Nanobody edits against an addiction module antidote protein

The target is an addiction module antidote protein from Alphaproteobacteria, possibly a single domain of it. The binder is a nanobody of 120 residues.

Target sequence: MGHPHRHQGRPKTCEVIDFDEAMLNACPPEVQADLMMEARLLAGVFAPHGDATALERIAIQLSAGERDGEMDRAHARRVAAALKRLARDR

Starting nanobody: QVQLVESGGGLVQPGGSLRLSCAASGFTLSDRNSSWVRQAPGEGFEWVSSIDTKGRTYDGDSAKGRFTTSRDDAKNTLYLQMSNLQPEDTGVYYCATNDPDSIRINDISWGQGTQVTVSS

Computed backbone of the complex, before any changes:
């Protein structure tokens, strides 16, 4: 049998930024591109100045699951992660 | 009461130009952020450009070098001048406005859209 240790599941308290990037990177490349396009839409509409802080606030609201009625929760978290990626690049 | 009405779309050959208009009524356009957004058939919404309350413009990747966004405050109208159009620019173009102090998706006001078709 084997060996080595599979690692126990990672603690839920790992650094949040790495978790969001891992989630995006697990998506197929075309899905990642669609998510980045949607994130750029929200960024352009709400934060045309490109302020990284504003992008992070939008991402936090989406991640918090605020009732939008039109965006499912899993999709909202992926878009929020894409927004955080945009904010990092600013 | 708040209305946004797009116009100026149509059929154009590749390399052509079109000027889109978005007439606003019921509010002062320069008090809000305004954006052009497009949707190709079967795809999601793509941000094209924005203009803020101070008149500064911001271009998405698809607009840089080809499209110019402007606002005529006297006419309360937003414009998108498109040049060197290609088949990939085909879609419905919407104007959208939002309060600069809000980040709520439900607070975005949308027009009905105008169809742009670029085809031989």
């Amino acid at each position: 049998m084997g060996h080595p240790h599979r690692h126990q599941g990672r603690p839920k308290t790992c650094e949040v930024i790495d978790f969001d990037e891992a989630m995006l990177n697990a998506c197929p490349p075309e899905v990642q591109a669609d998510l980045m396009m949607e994130a750029r839409l929200l960024a352009g509409v709400f934060a045309p100045h490109g302020d990284a802080t504003a992008l992070e606030r939008i991402a936090i609201q989406l991640s918090a699951g605020e009732r939008d009625g039109e965006m499912d929760r899993a999709h909202a978290r992926r878009v929020a992660a894409a927004l955080k990626r945009l904010a990092r690049d600013r | 009461q708040v209305q946004l009405v797009e116009s100026g779309g149509g059929l154009v050959q590749p390399g052509g130009s079109l000027r889109l208009s978005c007439a606003a009524s019921g509010f002062t356009l320069s008090d809000r952020n305004s954006s052009w957004v497009r949707q190709a058939p079967g795809e999601g919404f793509e941000w094209v450009s924005s203009i803020d309350t101070k008149g500064r413009t911001y271009d998405g990747d698809s607009a840089k070098g080809r499209f110019t966004t402007s606002r005529d405050d006297a006419k309360n109208t937003l414009y998108l001048q498109m040049s060197n159009l290609q088949p990939e620019d085909t879609g419905v173009y919407y104007c959208a406005t939002n309060d600069p102090d809000s980040i709520r998706i439900n607070d975005i006001s949308w027009g009905q859209g105008t169809q742009v078709t670029v085809s031989s």

The site centres on a largely nonpolar helical stretch of the target, including Met37, Leu41, Leu42, Gly44, Val45 and Phe46. Nearby lie the helical Gln61 and loops carrying Pro48, His49, Glu66, Arg67 and Asp68.

All structures and outcomes here are computed by a model, and none has been measured. Numbering runs sequentially along each chain and follows no antibody scheme. Each mutant edits the nanobody and is compared with the template, the best design so far.

1. Q: What does p.Ser35Ala do to the starting design? A: It is predicted to bind worse. Ser35, in CDR1, only grazes the target's Gly44 and Val45, yet with alanine the model finds no dependable placement for the nanobody. The hydroxyl may matter more than its light contact suggests. The starting design remains the template.

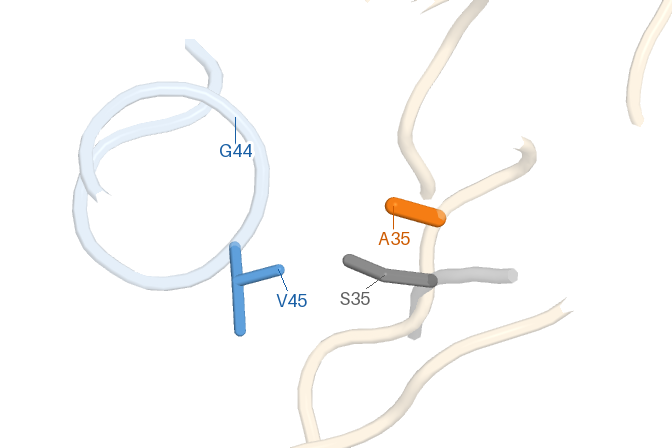
The p.Ser35Ala edit beside the target's Gly44 and Val45, with the old side chain gray, the new one orange and target residues blue. Each close-up shows one of several predicted models, with close polar atoms joined by dashes; the text follows the consensus of the predictions, so the two can differ.

2. Q: How does p.Ser50Gly + p.Tyr58Arg + p.Asn98Asp fare? A: Computed binding goes up sharply, and this mutant becomes the template. In CDR2, Gly50 gives up serine's hydrogen bond to the target's Gly44 backbone. Arg58 keeps tyrosine's contact with target Pro48, loses His49 and lies against the like-charged Arg90. In CDR3, Asp98 trades a hydrogen bond to the target's Val45 backbone for packing on Phe46. The binder's Asn33 and Ser35 gain hydrogen bonds to the backbone of target Phe46 and Gly44, respectively, while its Ile103 leaves Phe46 and Ile58. No single edit can be credited.

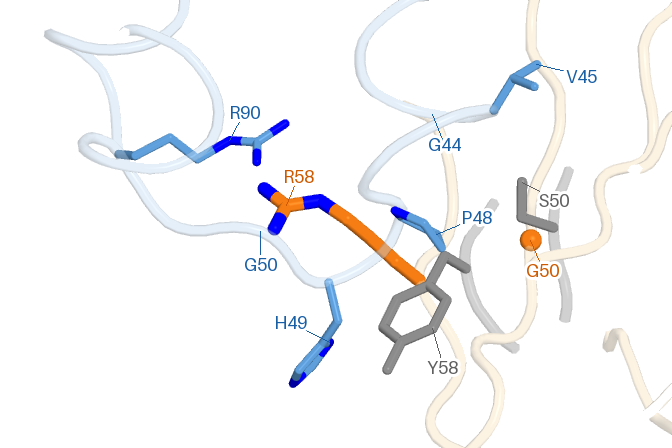
The p.Tyr58Arg and p.Ser50Gly edits with the target's Gly44, Pro48, His49 and Arg90.

3. Q: What follows from p.Gly50Ser? A: Binding is less likely, by the model, so Gly50 stays. Serine restores the hydrogen bond to the target's Gly44 backbone and rests on Pro48, where glycine has no lasting contact. Framework Trp47 gains target Arg40, but the binder's Ile103 loses Gln61. These mostly added contacts do not explain the decline.

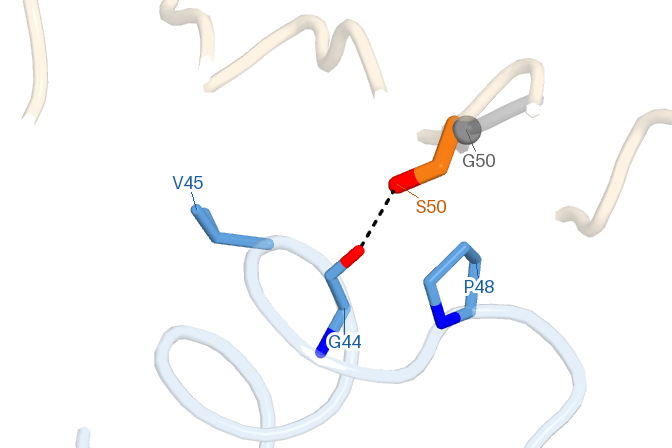
The p.Gly50Ser edit near the target's Gly44, Val45 and Pro48.

4. Q: What about p.Ser35Thr + p.Ile51Val + p.Ile103Glu? A: The mutant is predicted to bind much worse and cannot be placed reliably. In the template, Ser35 hydrogen-bonds to the target's Gly44 backbone and Ile51 brushes Pro48. Ile103 lies against target Gln61, Glu66 and Arg67, and its backbone bonds to Arg67. Glutamate there might be repelled by Glu66, though the other edits could also contribute.

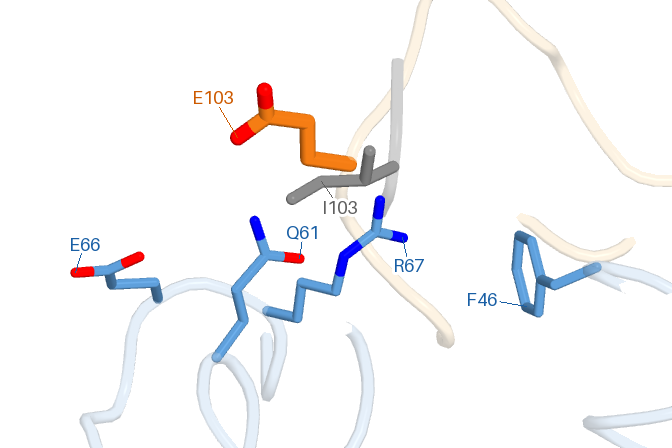
The p.Ile103Glu edit among the target's Phe46, Gln61, Glu66 and Arg67.

5. Q: How does the template respond to p.Ser35Gly + p.Arg58Lys + p.Asn106Thr? A: Computed binding drops steeply, leaving no trustworthy complex. Glycine removes the hydroxyl from a serine that bonds to the target's Gly44. Lysine keeps the charge of Arg58 but lacks its flat guanidinium group, which may suit target Pro48. Asn106, in CDR3, only skims target Asp68 and Glu70. The effects cannot be separated.

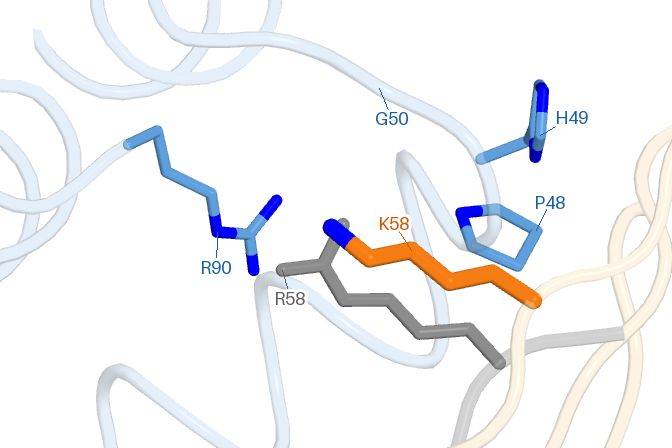
The p.Arg58Lys edit beside the target's Pro48, His49 and Arg90.

6. Q: What happens with p.Ile105Ala + p.Ile108Thr? A: By the model, binding is far less likely, and the nanobody's position becomes uncertain. In the template, these CDR3 isoleucines cover nonpolar target surface: Ile105 on Leu42 and Phe46, Ile108 on Val45 and Phe46. Ile105 also meets target Asp68 and pairs backbones with Arg67. Smaller or more polar side chains probably leave this patch poorly covered.

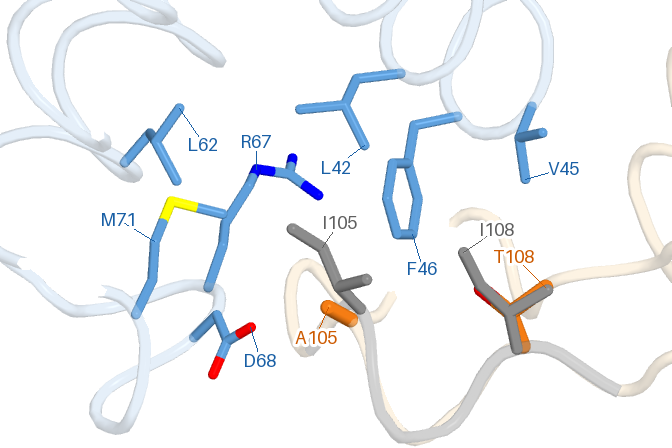
The p.Ile105Ala and p.Ile108Thr edits, laid onto the earlier design's pose, by the target's Leu42, Val45, Phe46 and Arg67.

7. Q: Where does p.Asn33Ile + p.Arg56Tyr + p.Thr57Val lead? A: Computed binding falls a long way, with no settled arrangement of the two chains. The template's Asn33 bonds to the target's Phe46 backbone and touches Pro48, and isoleucine has no polar side chain to offer. In CDR2, Arg56 rests on target His49 and Thr57 grazes it. Losing polar groups may be the cost, but which edit matters is unknown.

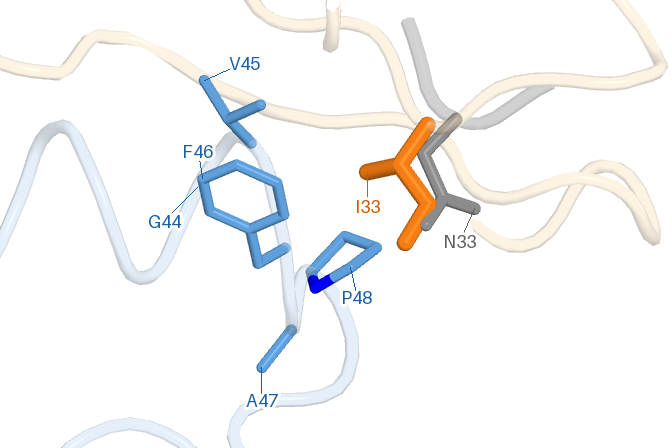
The p.Asn33Ile edit near the target's Val45, Phe46 and Pro48.

8. Q: What is the effect of p.Arg58Gln + p.Ile108Lys? A: The pair is predicted to bind far worse. Gln58 escapes the like charge of the target's Arg90 and hydrogen-bonds to the Pro48 and His49 backbone, while the binder's Asp52 and Asp99 gain bonds to His49 and Arg67. However, Lys108 loses isoleucine's hold on target Val45 and Phe46. The binder's Ile103 also shifts onto Phe46, giving up Gln61, Glu66 and its bond to Arg67. The new polar contacts apparently cannot offset the disturbance in CDR3.

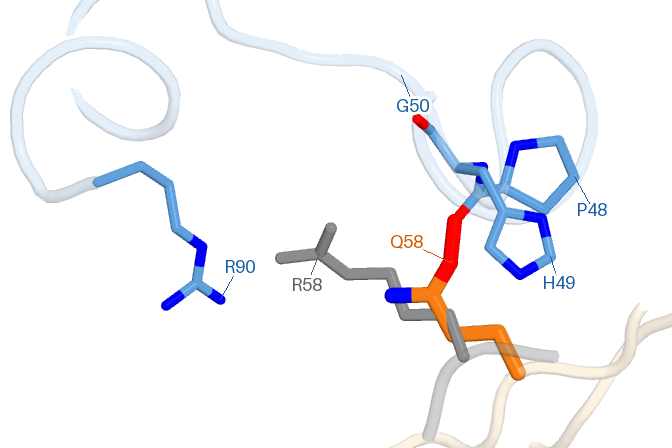
The p.Arg58Gln edit with the target's Pro48, His49 and Arg90.

9. Q: How does p.Ile51Thr + p.Asp52Leu + p.Arg56Leu turn out? A: Predicted binding is much weaker, and no clear docking emerges. The template's Asp52 and Arg56 both lie against the target's His49, while Ile51 hardly reaches Pro48. Leucines strip the charges from this part of CDR2 and may suit the polar histidine poorly. Threonine could also unsettle the loop's own packing.

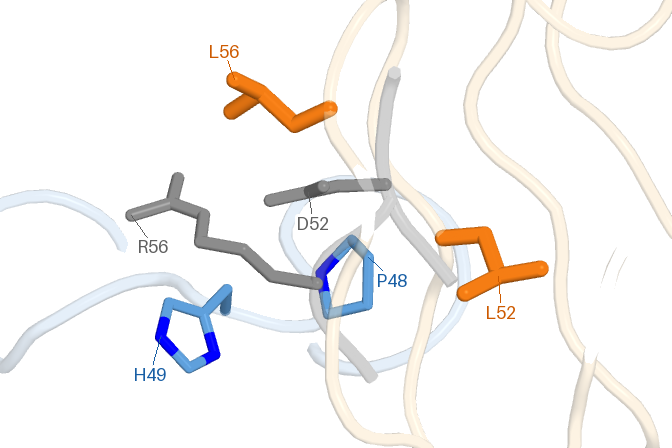
The p.Asp52Leu and p.Arg56Leu edits, laid onto the earlier design's pose, beside the target's Pro48 and His49.

10. Q: And p.Asp52Gly + p.Arg58Phe? A: This mutant is much less likely to bind, by the model, and its placement is unresolved. Glycine removes the side chain that meets the target's His49 and may loosen CDR2. Phenylalanine puts an uncharged ring where arginine meets target Pro48 and Arg90. If it relieves any repulsion, that is not enough in this pair.

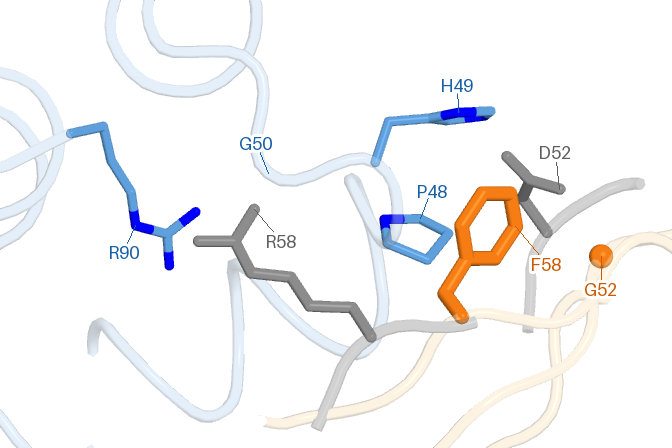
The p.Arg58Phe and p.Asp52Gly edits by the target's Pro48, His49 and Arg90.

11. Q: What does p.Asp98Asn change? A: Computed binding goes up, making this the new template. Aspartate rests on the target's Phe46, whereas asparagine packs against Val45 and hydrogen-bonds to its backbone. An amide can donate to a backbone carbonyl and a carboxylate cannot, which plausibly explains the gain. It comes even though the binder's Asn33 and Ser35 lose their hydrogen bonds and its framework Glu43 approaches the like-charged target Asp34. Gly50 and Arg58 carry forward.

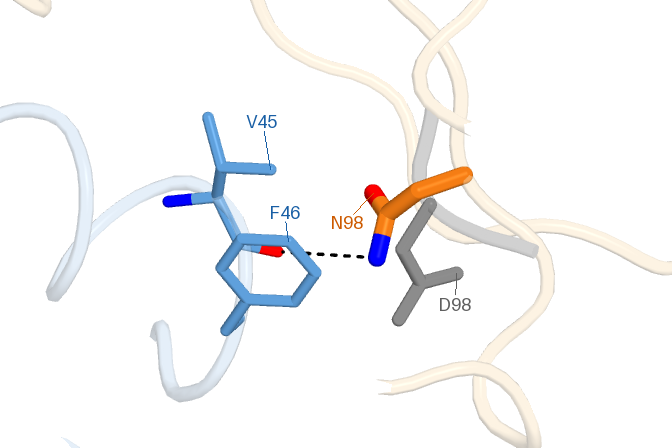
The p.Asp98Asn edit next to the target's Val45 and Phe46.

12. Q: What comes of p.Arg56Glu + p.Arg104Pro + p.Ile105Leu? A: It is predicted to bind much worse, with no credible bound position. Glutamate reverses the charge of Arg56, which lies on the target's His49 and bonds to it through its backbone. Arg104 has little target contact, but proline could bend CDR3 just before Ile105, which pairs backbones with target Arg67. Leucine also changes the shape presented to target Leu42 and Phe46. Any of these could contribute.

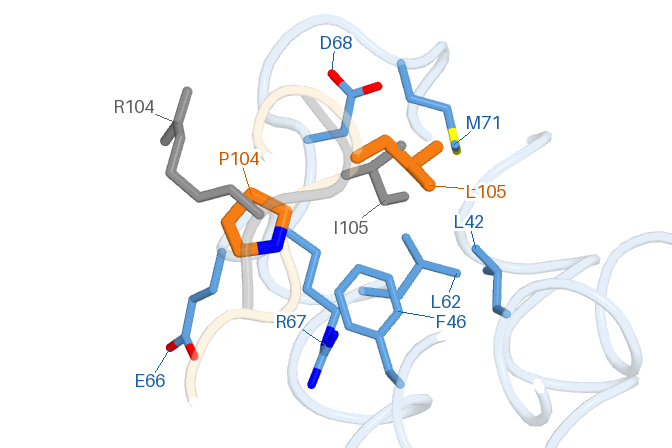
The p.Ile105Leu and p.Arg104Pro edits, laid onto the earlier design's pose, near the target's Leu42, Phe46, Glu66 and Arg67.

13. Q: How does p.Ser35Arg + p.Asp52Gly + p.Ile105Leu compare? A: Computed binding goes down heavily, and the model cannot seat the nanobody with confidence. Arginine may crowd the spot where Ser35 skims the target's Gly44 and Val45. Glycine removes the side chain facing target His49, and leucine moves the branch point that isoleucine presents to Leu42 and Phe46. Leucine's own effect is not isolated.

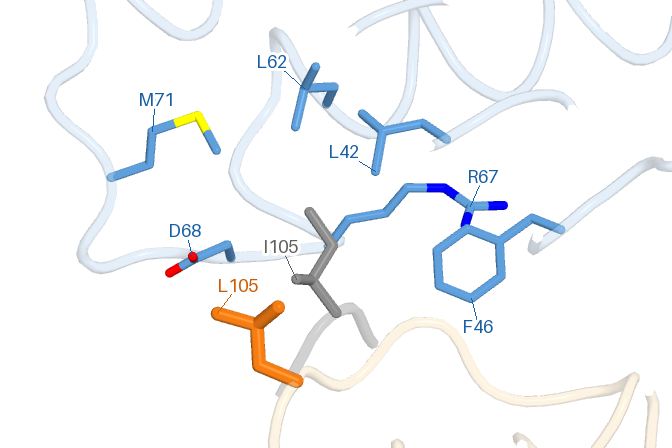
The p.Ile105Leu edit, laid onto the earlier design's pose, among the target's Leu42, Phe46 and Arg67.

14. Q: What does the model make of p.Asn33Ser + p.Asp52Trp + p.Asn106Gln? A: It finds binding far less likely and offers no reliable complex. In this template, Asn33 only brushes the target's Val45, and Asn106 its Arg67 and Asp68. The biggest chemical change is at Asp52, where tryptophan may be too bulky beside target His49, though that remains an inference.

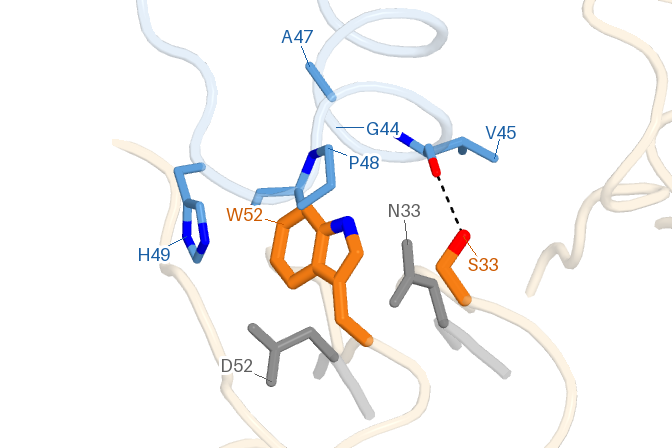
The p.Asp52Trp and p.Asn33Ser edits near the target's Val45, Pro48 and His49.

15. Q: What results from p.Asn33His + p.Ile105Gln? A: Predicted binding declines sharply. His33, like asparagine, makes only glancing contact, here with the target's Val45 and Pro48. Gln105 still reaches target Leu42 and Phe46 but loses both the packing and the backbone hydrogen bond with Arg67. The binder's Glu43 moves clear of target Asp34, without rescuing the mutant. A polar amide on a nonpolar patch, together with the lost backbone link, is a plausible cause.

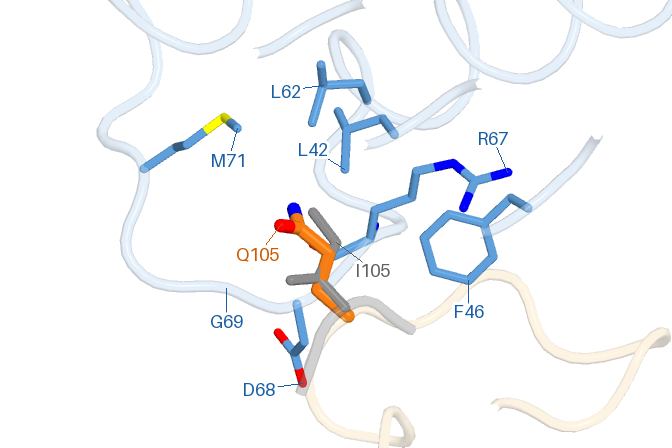
The p.Ile105Gln edit with the target's Leu42, Phe46 and Arg67.

16. Q: What does p.Ser102Ile bring? A: The mutant is predicted to bind worse. Either side chain at this CDR3 position scarcely reaches the target's Phe46. The neighbouring Ile103, however, leaves target Glu66 and Arg67, losing its backbone hydrogen bond, and settles on target Phe46, Arg57 and Ile58. It sits there in the starting design too, so the edit seems to shift the loop into a less favorable position.

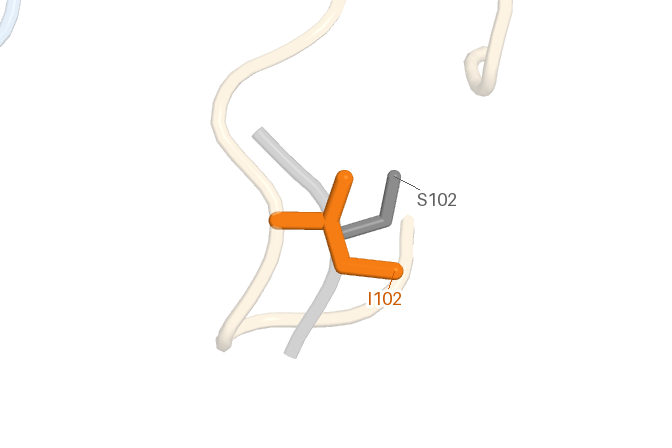
The p.Ser102Ile edit, with no target residue close enough to be drawn.

17. Q: How does the design take p.Ile105Arg + p.Ile108Pro? A: Computed binding is far lower, and the docking is left in doubt. The template's isoleucines cover the target's Leu42, Val45 and Phe46. Arginine would bring positive charge to that patch and close to target Arg67, while proline restricts the backbone. Both probably fit poorly.

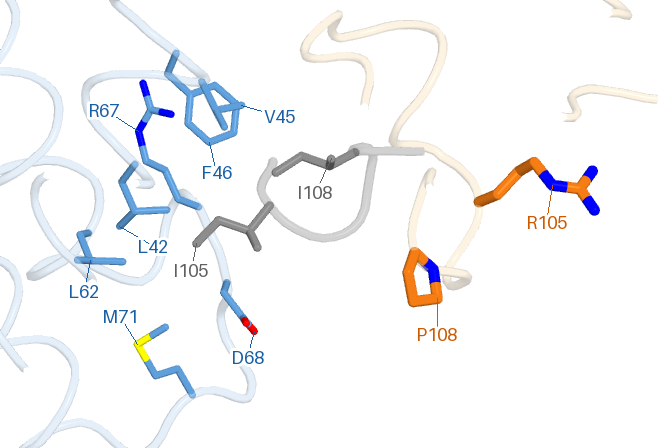
The p.Ile105Arg and p.Ile108Pro edits, laid onto the earlier design's pose, against the target's Leu42, Val45, Phe46 and Arg67.

18. Q: What about p.Thr57Ile? A: Computed binding is essentially unchanged, and the template keeps Thr57. Threonine and isoleucine alike only graze the target's His49, so this CDR2 side chain appears to contribute little.

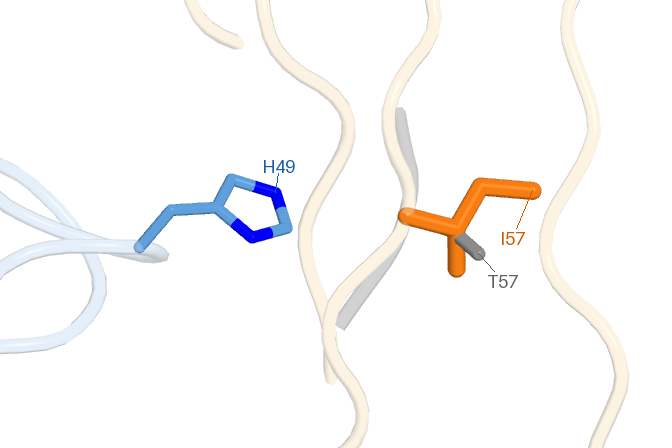
The p.Thr57Ile edit near the target's His49.

19. Q: What is the outcome of p.Gly50Ser + p.Asn98Arg? A: The mutant is predicted to bind better and becomes the template. Ser50 bonds to the target's Gly44 backbone and rests on Pro48. Arg98 keeps asparagine's hydrogen bond to the target's Val45 backbone, extends the bonding to Phe46 and packs on that residue. Its long, donor-rich side chain plausibly suits exposed carbonyls at the helix end. Meanwhile, the binder's Ile103, Ile105 and Ile108 lose packing on Glu66, Arg67 and Val45, respectively. Ser50 lowers computed binding in mutant 3, alongside Asp98, but neither edit is tested alone on this template, so the gain belongs to the pair.

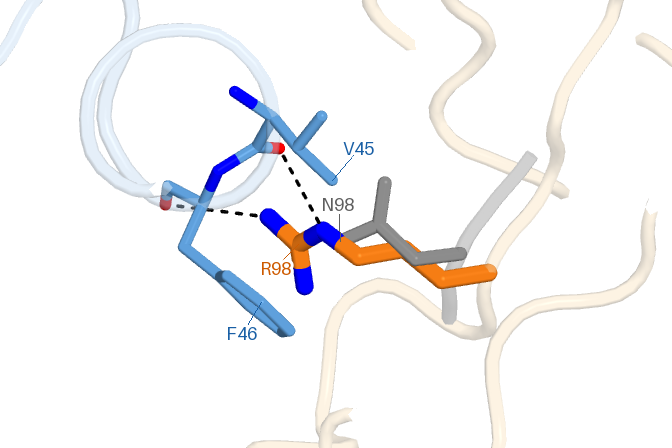
The p.Asn98Arg edit beside the target's Val45 and Phe46.

Mutant 19 is the best design overall. It is predicted to bind far better than the start, with a confidently modelled interface. Since position 50 returns to serine, the net change is p.Tyr58Arg + p.Asn98Arg.

Final nanobody: QVQLVESGGGLVQPGGSLRLSCAASGFTLSDRNSSWVRQAPGEGFEWVSSIDTKGRTRDGDSAKGRFTTSRDDAKNTLYLQMSNLQPEDTGVYYCATRDPDSIRINDISWGQGTQVTVSS

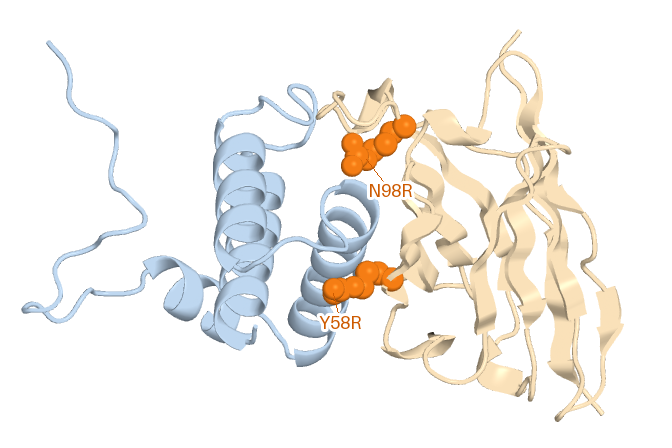
The whole final complex, with the target pale blue, the binder pale orange and side chains that differ from the start as orange spheres.

What does this target want from a binder? The predictions favor nonpolar cover for its helix. Framework Val37 and Trp47 lie on target Leu41, with Glu46 against Met37, though these positions are untested. In CDR3, isoleucines at 105 and 108 cover target Leu42 and Phe46, and the backbone at 103 and 105 bonds to Arg67.

They also favor hydrogen-bond donors facing the target's backbone from Gly44 to Phe46: asparagine over aspartate at 98, and best of all Arg98 paired with Ser50. Position 35 does best as serine. Around target Pro48 and His49, the favored CDR2 keeps Asp52, Arg56 and Arg58, with Arg58 hydrogen-bonding to His49 in the final complex. Position 57 tolerates isoleucine.

The predictions argue against alanine at 35, negative charge at 98 and isoleucine at 102. They also disfavor replacing the isoleucines at 103, 105 and 108 or the charged CDR2 residues, although that evidence comes from combined edits. An added hydrogen bond does not by itself raise computed binding.